# A nanobody against nitrogen regulatory protein P-II

Target, P-II from the Terrabacteria group: MKKIEAIIRPIRLEIVKAALADAGITGMTASDVRGSGRPNEERSPFFRGSEYIIYLSPKLKLEVVVRDEDVDLAIEVILENARTGEEGDGKIFVLPIAGAERIRTGETGDAVL

Starting nanobody: QVQLQESGGGLVQAGGSLRLSCAASGTDFIPRAMGWYRQAPGKERELVAGILVLGLTNYADSVKSRFTISRDNAKNTVYLQMNSLKPEDTAVYYCAAKLRLLSPEIYWGQGTQVTVSS

Predicted structure:
């Protein structure tokens, strides 16, 4: 069991959500966040050397928990539907999950997915 | 168009080892799945081993513990380490790749001969 944390463009949420559902991945959580990536290299550095200013811009964090065998499929679905080809497309992180339990029923493990 | 170039085949004595390599080119993105199939004369092509981008592997039962698949995503290359080779491992070995897991498209290499003598 792994958690996928995808930082994507907010405008891409609906298409990514739909594509994940079509792939059979329906349990997901979205949150509005601020994020940065590589510093803007086109900004002129200060006179005495290079200095990068880090800006946090609006991003969407999408969290999905999947079985180990579904991780690569989930990543493919997110990549194909979140990608524009431009800087700022975001990143995907994969985290191990020690356990899961459904609050209503007490079901545990992959059964809650 | 995806192109796959195998190398590392040849003749080896039973109990010996070989390492196959397959480099993928002609694509902007690494294939989501890569692997090895083999075909002996008069038999159907069969899966030997597969590997996904993040390292999830699958092996045919006949090669478990003897063969190890790995990939180097920076070089867009998949490897098959074949140990404890047996005459029944004699076949043409084909590199295979899928750019997308949901696509039915499979790209194939030209094949490399592996011959294990007794």
């Amino acid at each position: 069991m792994k958690k996928i944390e995808a930082i994507i463009r907010p405008i891409r949420l609906e298409i990514v959500k739909a594509a994940l559902a079509d792939a059979g991945i329906t349990g997901m959580t979205a949150s509005d966040v601020r994020g940065s990536g590589r510093p803007n290299e086109e900004r002129s550095p200060f006179f005495r050397g290079s200095e990068y200013i880090i800006y946090l811009s609006p991003k969407l964090k999408l969290e999905v928990v999947v079985r180990d065998e579904d991780v690569d499929l989930a990543i493919e679905v997110i990549l194909e539907n979140a990608r524009t080809g431009e800087e700022g497309d975001g990143k995907i992180f994969v985290l191990p999950i020690a356990g899961a339990e459904r609050i209503r029923t007490g079901e545990t493990g992959d059964a809650v997915l | 168009q995806v192109q796959l170039q195998e190398s590392g085949g040849g003749l080896v004595q039973a109990g010996g080892s070989l390492r196959l390599s397959c480099a993928a080119s002609g694509t902007d993105f690494i294939p989501r799945a890569m692997g090895w199939y083999r075909q002996a004369p008069g038999k159907e092509r069969e899966l030997v081993a597969g590997i996904l981008v993040l390292g999830l592997t699958n092996y045919a039962d006949s090669v478990k513990s003897r063969f190890t698949i790995s990939r180097d995503n920076a070089k867009n290359t998949v490897y098959l380490q074949m140990n404890s080779l047996k005459p029944e491992d004699t076949a043409v070995y084909y590199c295979a790749a899928k750019l997308r897991l949901l696509s039915p498209e499979i790209y194939w290499g030209q094949g490399t001969q592996v011959t294990v003598s007794s």

The nanobody sits against an acidic helix of the target, where E69, D72 and E76 lie among the hydrophobic L73 and I75. CDR2 and CDR3 meet this helix, while CDR1 reaches target R83 in the following loop. Numbering is sequential along each chain and follows no antibody scheme.

All structures and outcomes here are computed, not measured. Each round tests one nanobody substitution against the working design, the best sequence so far.

## CDR1 and CDR2 along the helix

Round 1 tests R32→Y in CDR1, where the arginine only grazes target D72, I75, E76 and L79. The variant ranks worse and cannot be placed reliably on the target. Even with so little direct contact, a positive charge may be useful beside these acidic residues.

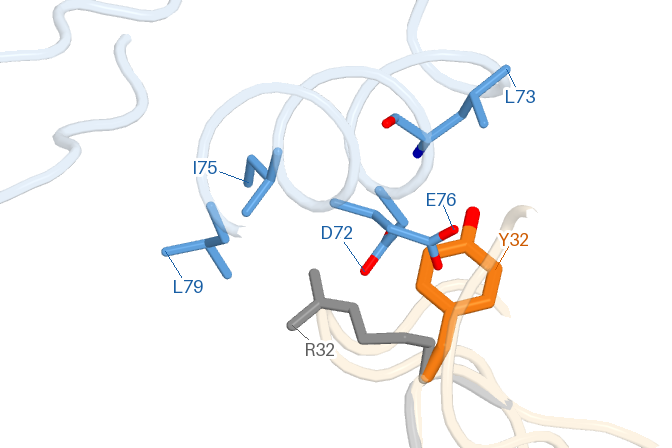
R32→Y laid onto the earlier pose near target D72, I75, E76 and L79, with the old side chain gray, the new one orange and target residues blue. Here and below, any dashes link polar atoms that lie close in one sampled model; only those that persist from model to model count as bonds in the text.

Round 2 makes L54→I in CDR2. The leucine rests against target I75, and its backbone hydrogen-bonds to D72. Predicted affinity decreases, and the binding position becomes uncertain. Isoleucine is equally hydrophobic but branches next to the backbone, a shape that may fit poorly here.

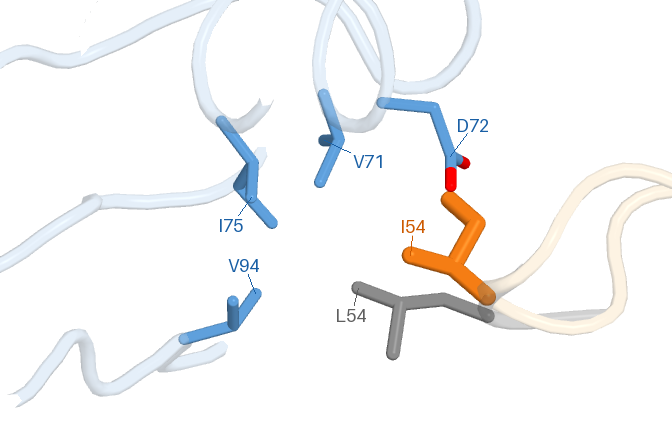
L54→I laid onto the earlier pose, with target V71, D72, I75 and V94.

## The CDR3 loop and target R83

Round 3 introduces L99→P in CDR3, replacing a leucine that just brushes target E76. The modelled interface improves, and P99 enters the working design. The proline makes no lasting target contact, and the backbone hydrogen bond from nanobody L54 to target D72 disappears, so contacts do not explain the gain. Proline may instead stiffen the loop in a useful shape.

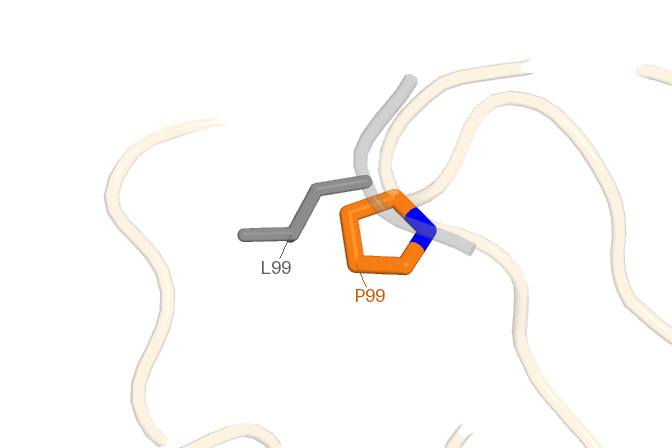
L99→P, with no target residue close enough to be drawn.

In round 4, L102→R changes a CDR3 residue that lies against target L73 and hydrogen-bonds to E76 through its backbone. This is predicted to be advantageous and is carried forward with P99. Arginine keeps both interactions and also reaches target A23. Its long hydrocarbon stem can plausibly stand in for leucine while its charge complements the acidic surroundings, although no salt bridge appears.

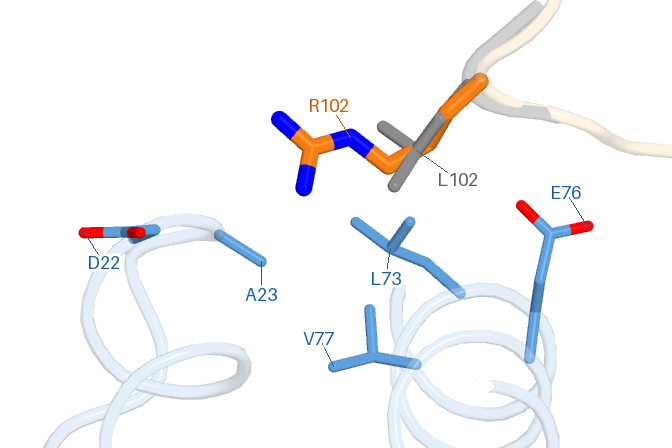
L102→R beside target D22, A23, L73, E76 and V77.

Round 5 tries F29→Y in CDR1, whose ring leans on target R83. The substitution is predicted to be tolerated, ranking about level, and F29 stays. Tyrosine retains the contact and adds a hydrogen bond to R83, perhaps worth little where water competes for the same groups.

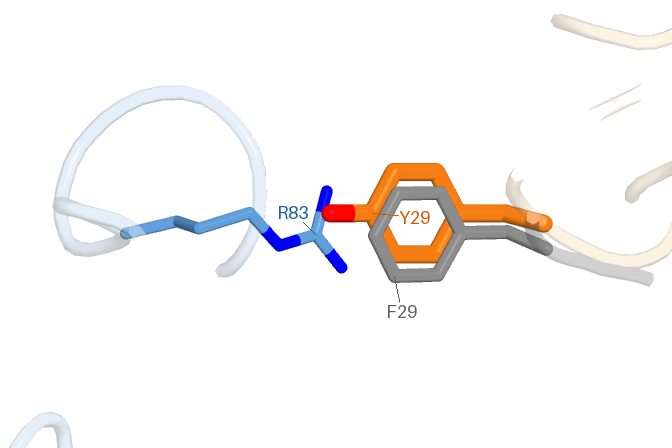
F29→Y next to target R83.

## Around target D72

Round 6 examines L101→F in CDR3. The leucine sits against target D72, and its backbone hydrogen-bonds to E76. The modelled interface deteriorates sharply, leaving no dependable placement for the nanobody. A rigid ring may be too bulky for a position held so close to the helix.

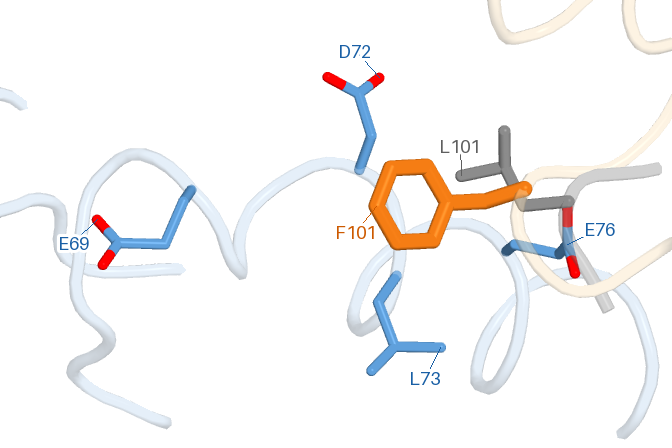
L101→F with target E69, D72, L73 and E76.

Round 7 makes R32→I. In the current working design, the arginine forms a salt bridge with target D72. Predicted affinity decreases steeply, and the complex has no well-defined arrangement. Neither tyrosine nor isoleucine can pair with a carboxylate as arginine does, which suggests that the charge matters.

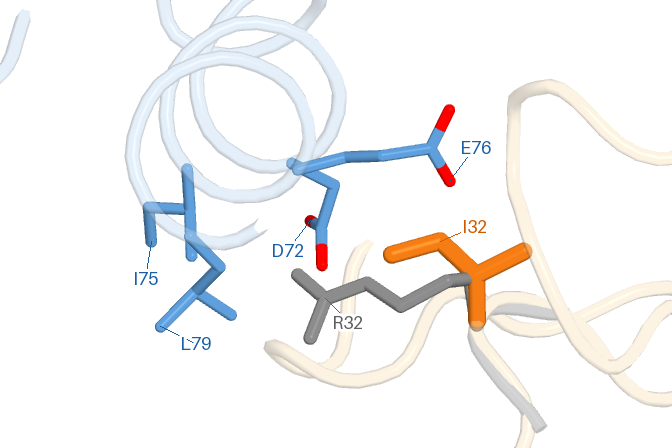
R32→I laid onto the earlier pose, with target D72, I75, E76 and L79.

Round 8 tests V53→Y in CDR2, where valine's contact is a backbone hydrogen bond to target D72. The variant ranks worse. That bond survives, but neighbouring L54 loses touch with target I75. The larger side chain gains no contact and may displace the loop.

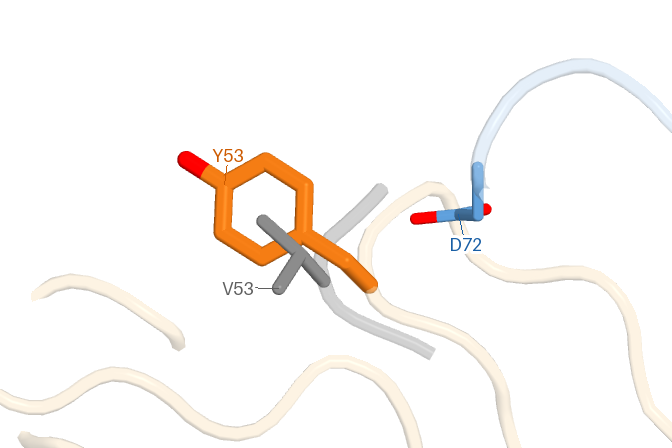
V53→Y near target D72.

## CDR3 against target L73 and E76

Round 9 tries L101→M, again replacing the leucine that touches target D72 and makes a backbone hydrogen bond to E76. The change is predicted to be severely damaging, and the nanobody's position is unresolved. Methionine is hydrophobic and similar in size, so the site seems to depend on leucine's compact, branched shape.

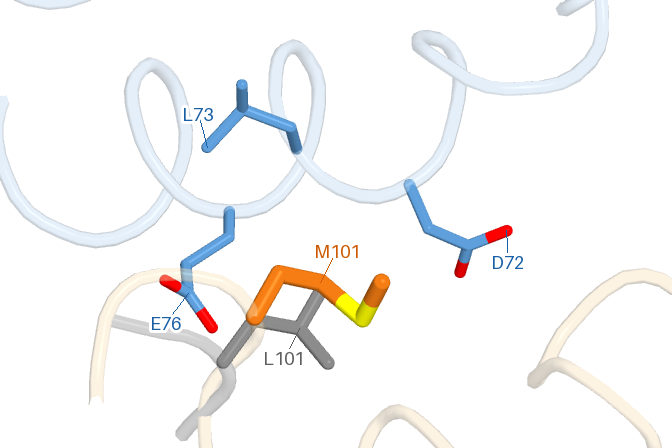
L101→M with target D72, L73 and E76.

Round 10 reverses a charge with R102→E. The arginine contacts target A23 and L73, with a backbone hydrogen bond to E76. The variant ranks far worse and yields no trustworthy complex. Repulsion from target D22 and E76 is a likely cause, consistent with the order at this position: positive arginine, then neutral leucine, then negative glutamate.

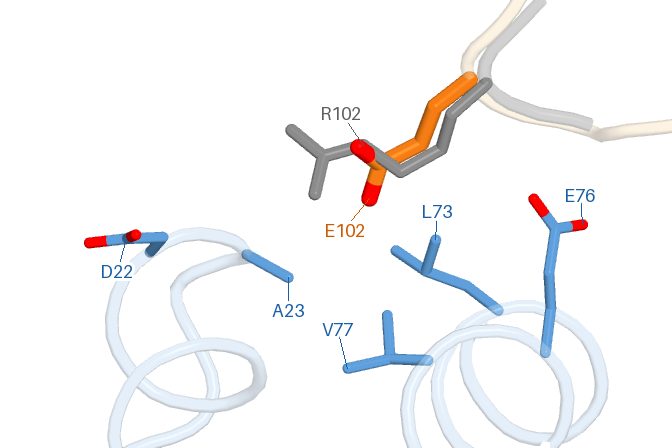
R102→E beside target D22, A23, L73, E76 and V77.

In round 11, L101→I alters the branching of the residue that meets target D72 and, through its backbone, E76. Predicted affinity decreases. Isoleucine keeps the hydrogen bond and touches D72, L73 and E76. Elsewhere, nanobody L54 gains contact with target D72, and R100 with E76 and E80. However, L54 leaves target V94, and R102 loses its backbone hydrogen bond to E76. The altered branch appears to shift the fit in a way the added contacts cannot repay.

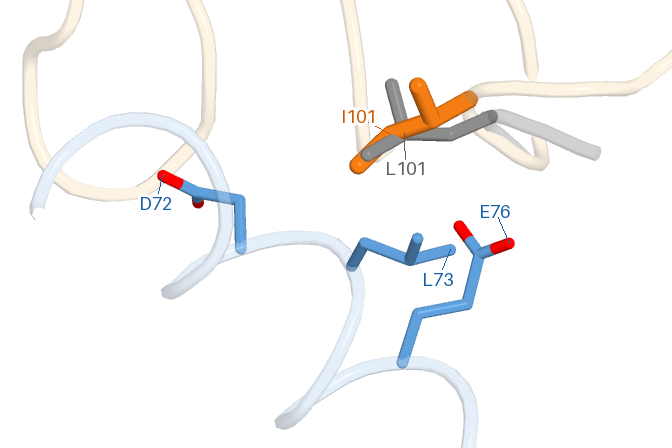
L101→I with target D72, L73 and E76.

## CDR2 and the patch at target I75 and V94

Round 12 repeats L54→I, now in the design carrying P99 and R102, where the leucine lies against target I75 and the strand residue V94. The modelled interface deteriorates greatly. Isoleucine touches the same residues, so the contacts offer no explanation. As in round 2, branching beside the backbone may be at fault.

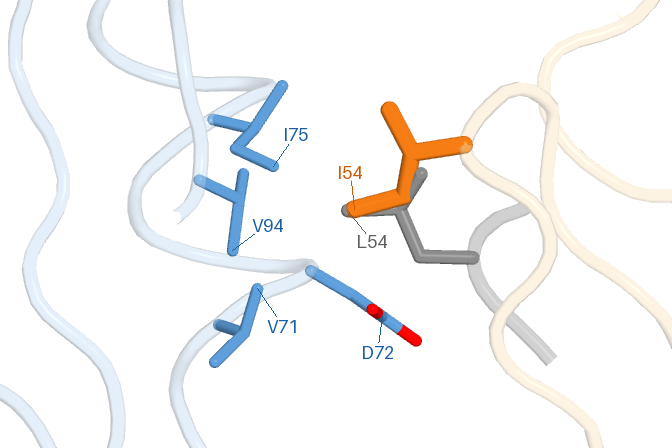
L54→I with target V71, D72, I75 and V94.

Round 13 puts L54→F at the same contact with target I75 and V94. Predicted affinity increases substantially, and F54 joins the working design. The phenylalanine contacts V71, D72, I75 and V94 and restores the backbone hydrogen bond to D72, while nanobody R32 also settles against D72. The ring probably covers this hydrophobic patch more fully than leucine, without isoleucine's early branch.

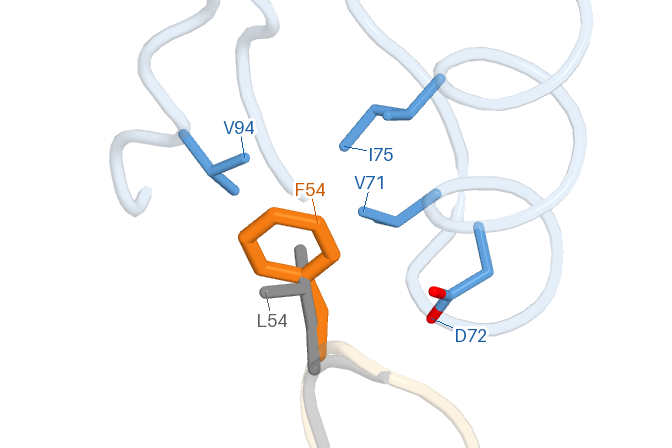
L54→F with target V71, D72, I75 and V94.

Round 14 tests L52→I, at a CDR2 leucine that rests on target D72. The variant ranks far worse. Isoleucine still touches D72, leaving the loss unexplained by contacts, though a change of shape here could disturb the adjoining backbone that grips that residue.

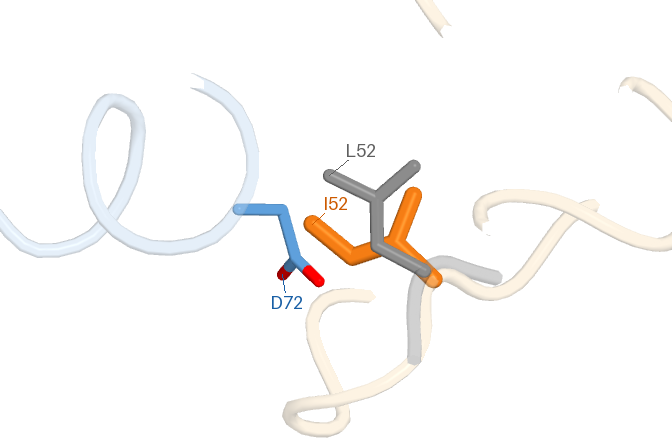
L52→I next to target D72.

Round 15 makes V53→F, where the valine backbone hydrogen-bonds to target D72. The substitution is predicted to be highly damaging. The bond persists, and the contacts show no cause. Taken with the tyrosine in round 8, the result suggests that this position accommodates aromatic bulk poorly.

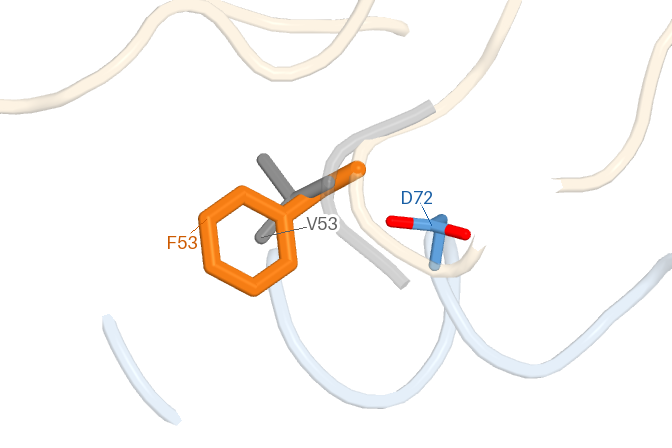
V53→F near target D72.

## The acidic face from D72 to E80

Round 16 tries L101→N. The leucine now touches target D72 and L73 and retains its backbone hydrogen bond to E76. Predicted affinity decreases sharply, with no convincing placement of the nanobody. Asparagine roughly resembles leucine in outline but is polar and shorter, so the position seems to need hydrophobicity as well as shape.

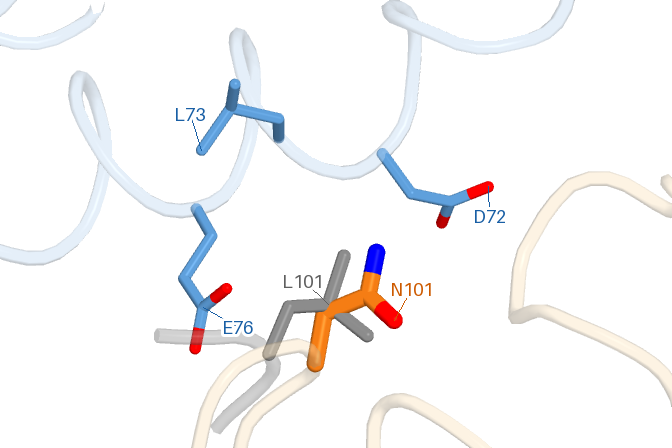
L101→N with target D72, L73 and E76.

In round 17, L52→Y puts an aromatic ring in place of the leucine lying on target D72. The modelled interface deteriorates. Tyrosine keeps that contact and adds none, so the cause is unclear. Like isoleucine, it may fit the space beside D72 less well than leucine.

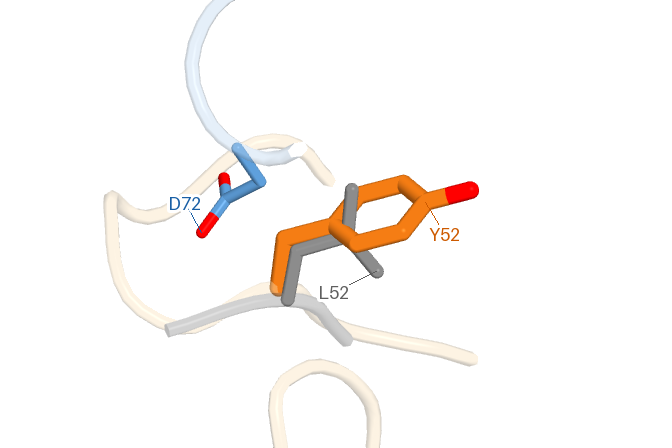
L52→Y next to target D72.

Round 18 tests R100→Y in CDR3, where the arginine forms a salt bridge with target E80. The variant ranks worse. Tyrosine lies against E76 instead, and this contact probably fails to compensate for the lost charge pair.

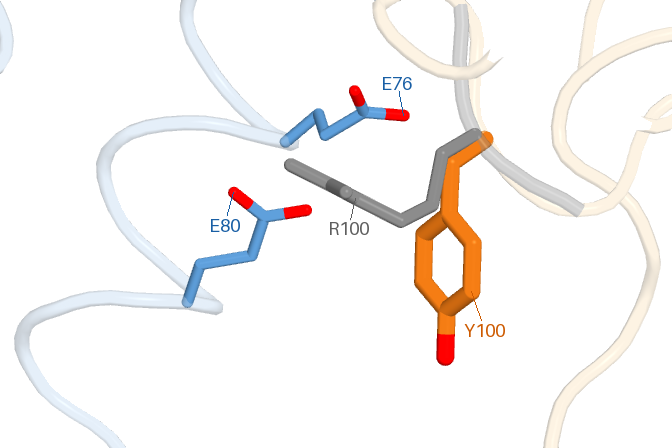
R100→Y with target E76 and E80.

## The resulting complex

The best design carries L54→F/L99→P/L102→R. It ranks far better than the starting nanobody, although its predicted interface is only moderately confident and actual binding is unknown.

Final nanobody: QVQLQESGGGLVQAGGSLRLSCAASGTDFIPRAMGWYRQAPGKERELVAGILVFGLTNYADSVKSRFTISRDNAKNTVYLQMNSLKPEDTAVYYCAAKPRLRSPEIYWGQGTQVTVSS

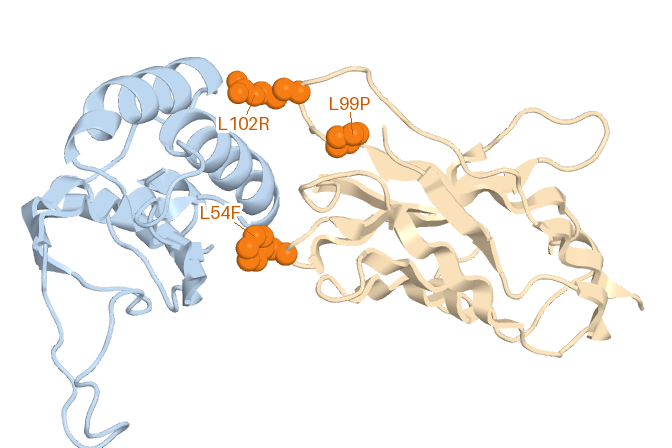
The whole final complex, with the target pale blue, the nanobody pale orange and the side chains that differ from the start as orange spheres.

## What this target wants from a binder

The predictions favor a binder that grips the target helix through backbone hydrogen bonds, from positions 53 and 54 to target D72 and from 101 and 102 to target E76. Around these bonds they favor positive charge: nanobody R32 paired with target D72, R100 paired with E80, and R102 lying along L73.

Among the hydrophobic positions, the models prefer phenylalanine at 54 over the target's V71, I75 and V94, leucine at 101 against D72 and L73, leucine at 52 and a small valine at 53. Proline is favored at 99, apparently for loop shape, and either phenylalanine or tyrosine serves at 29 against target R83.

The predictions argue against a negative charge at 102, uncharged replacements at 32 or 100, aromatic rings at 52, 53 or 101, and methionine or asparagine at 101. Even the seemingly conservative exchange of leucine for isoleucine is disfavored at 52, 54 and 101, so side-chain shape appears to matter as much as hydrophobicity on this helix.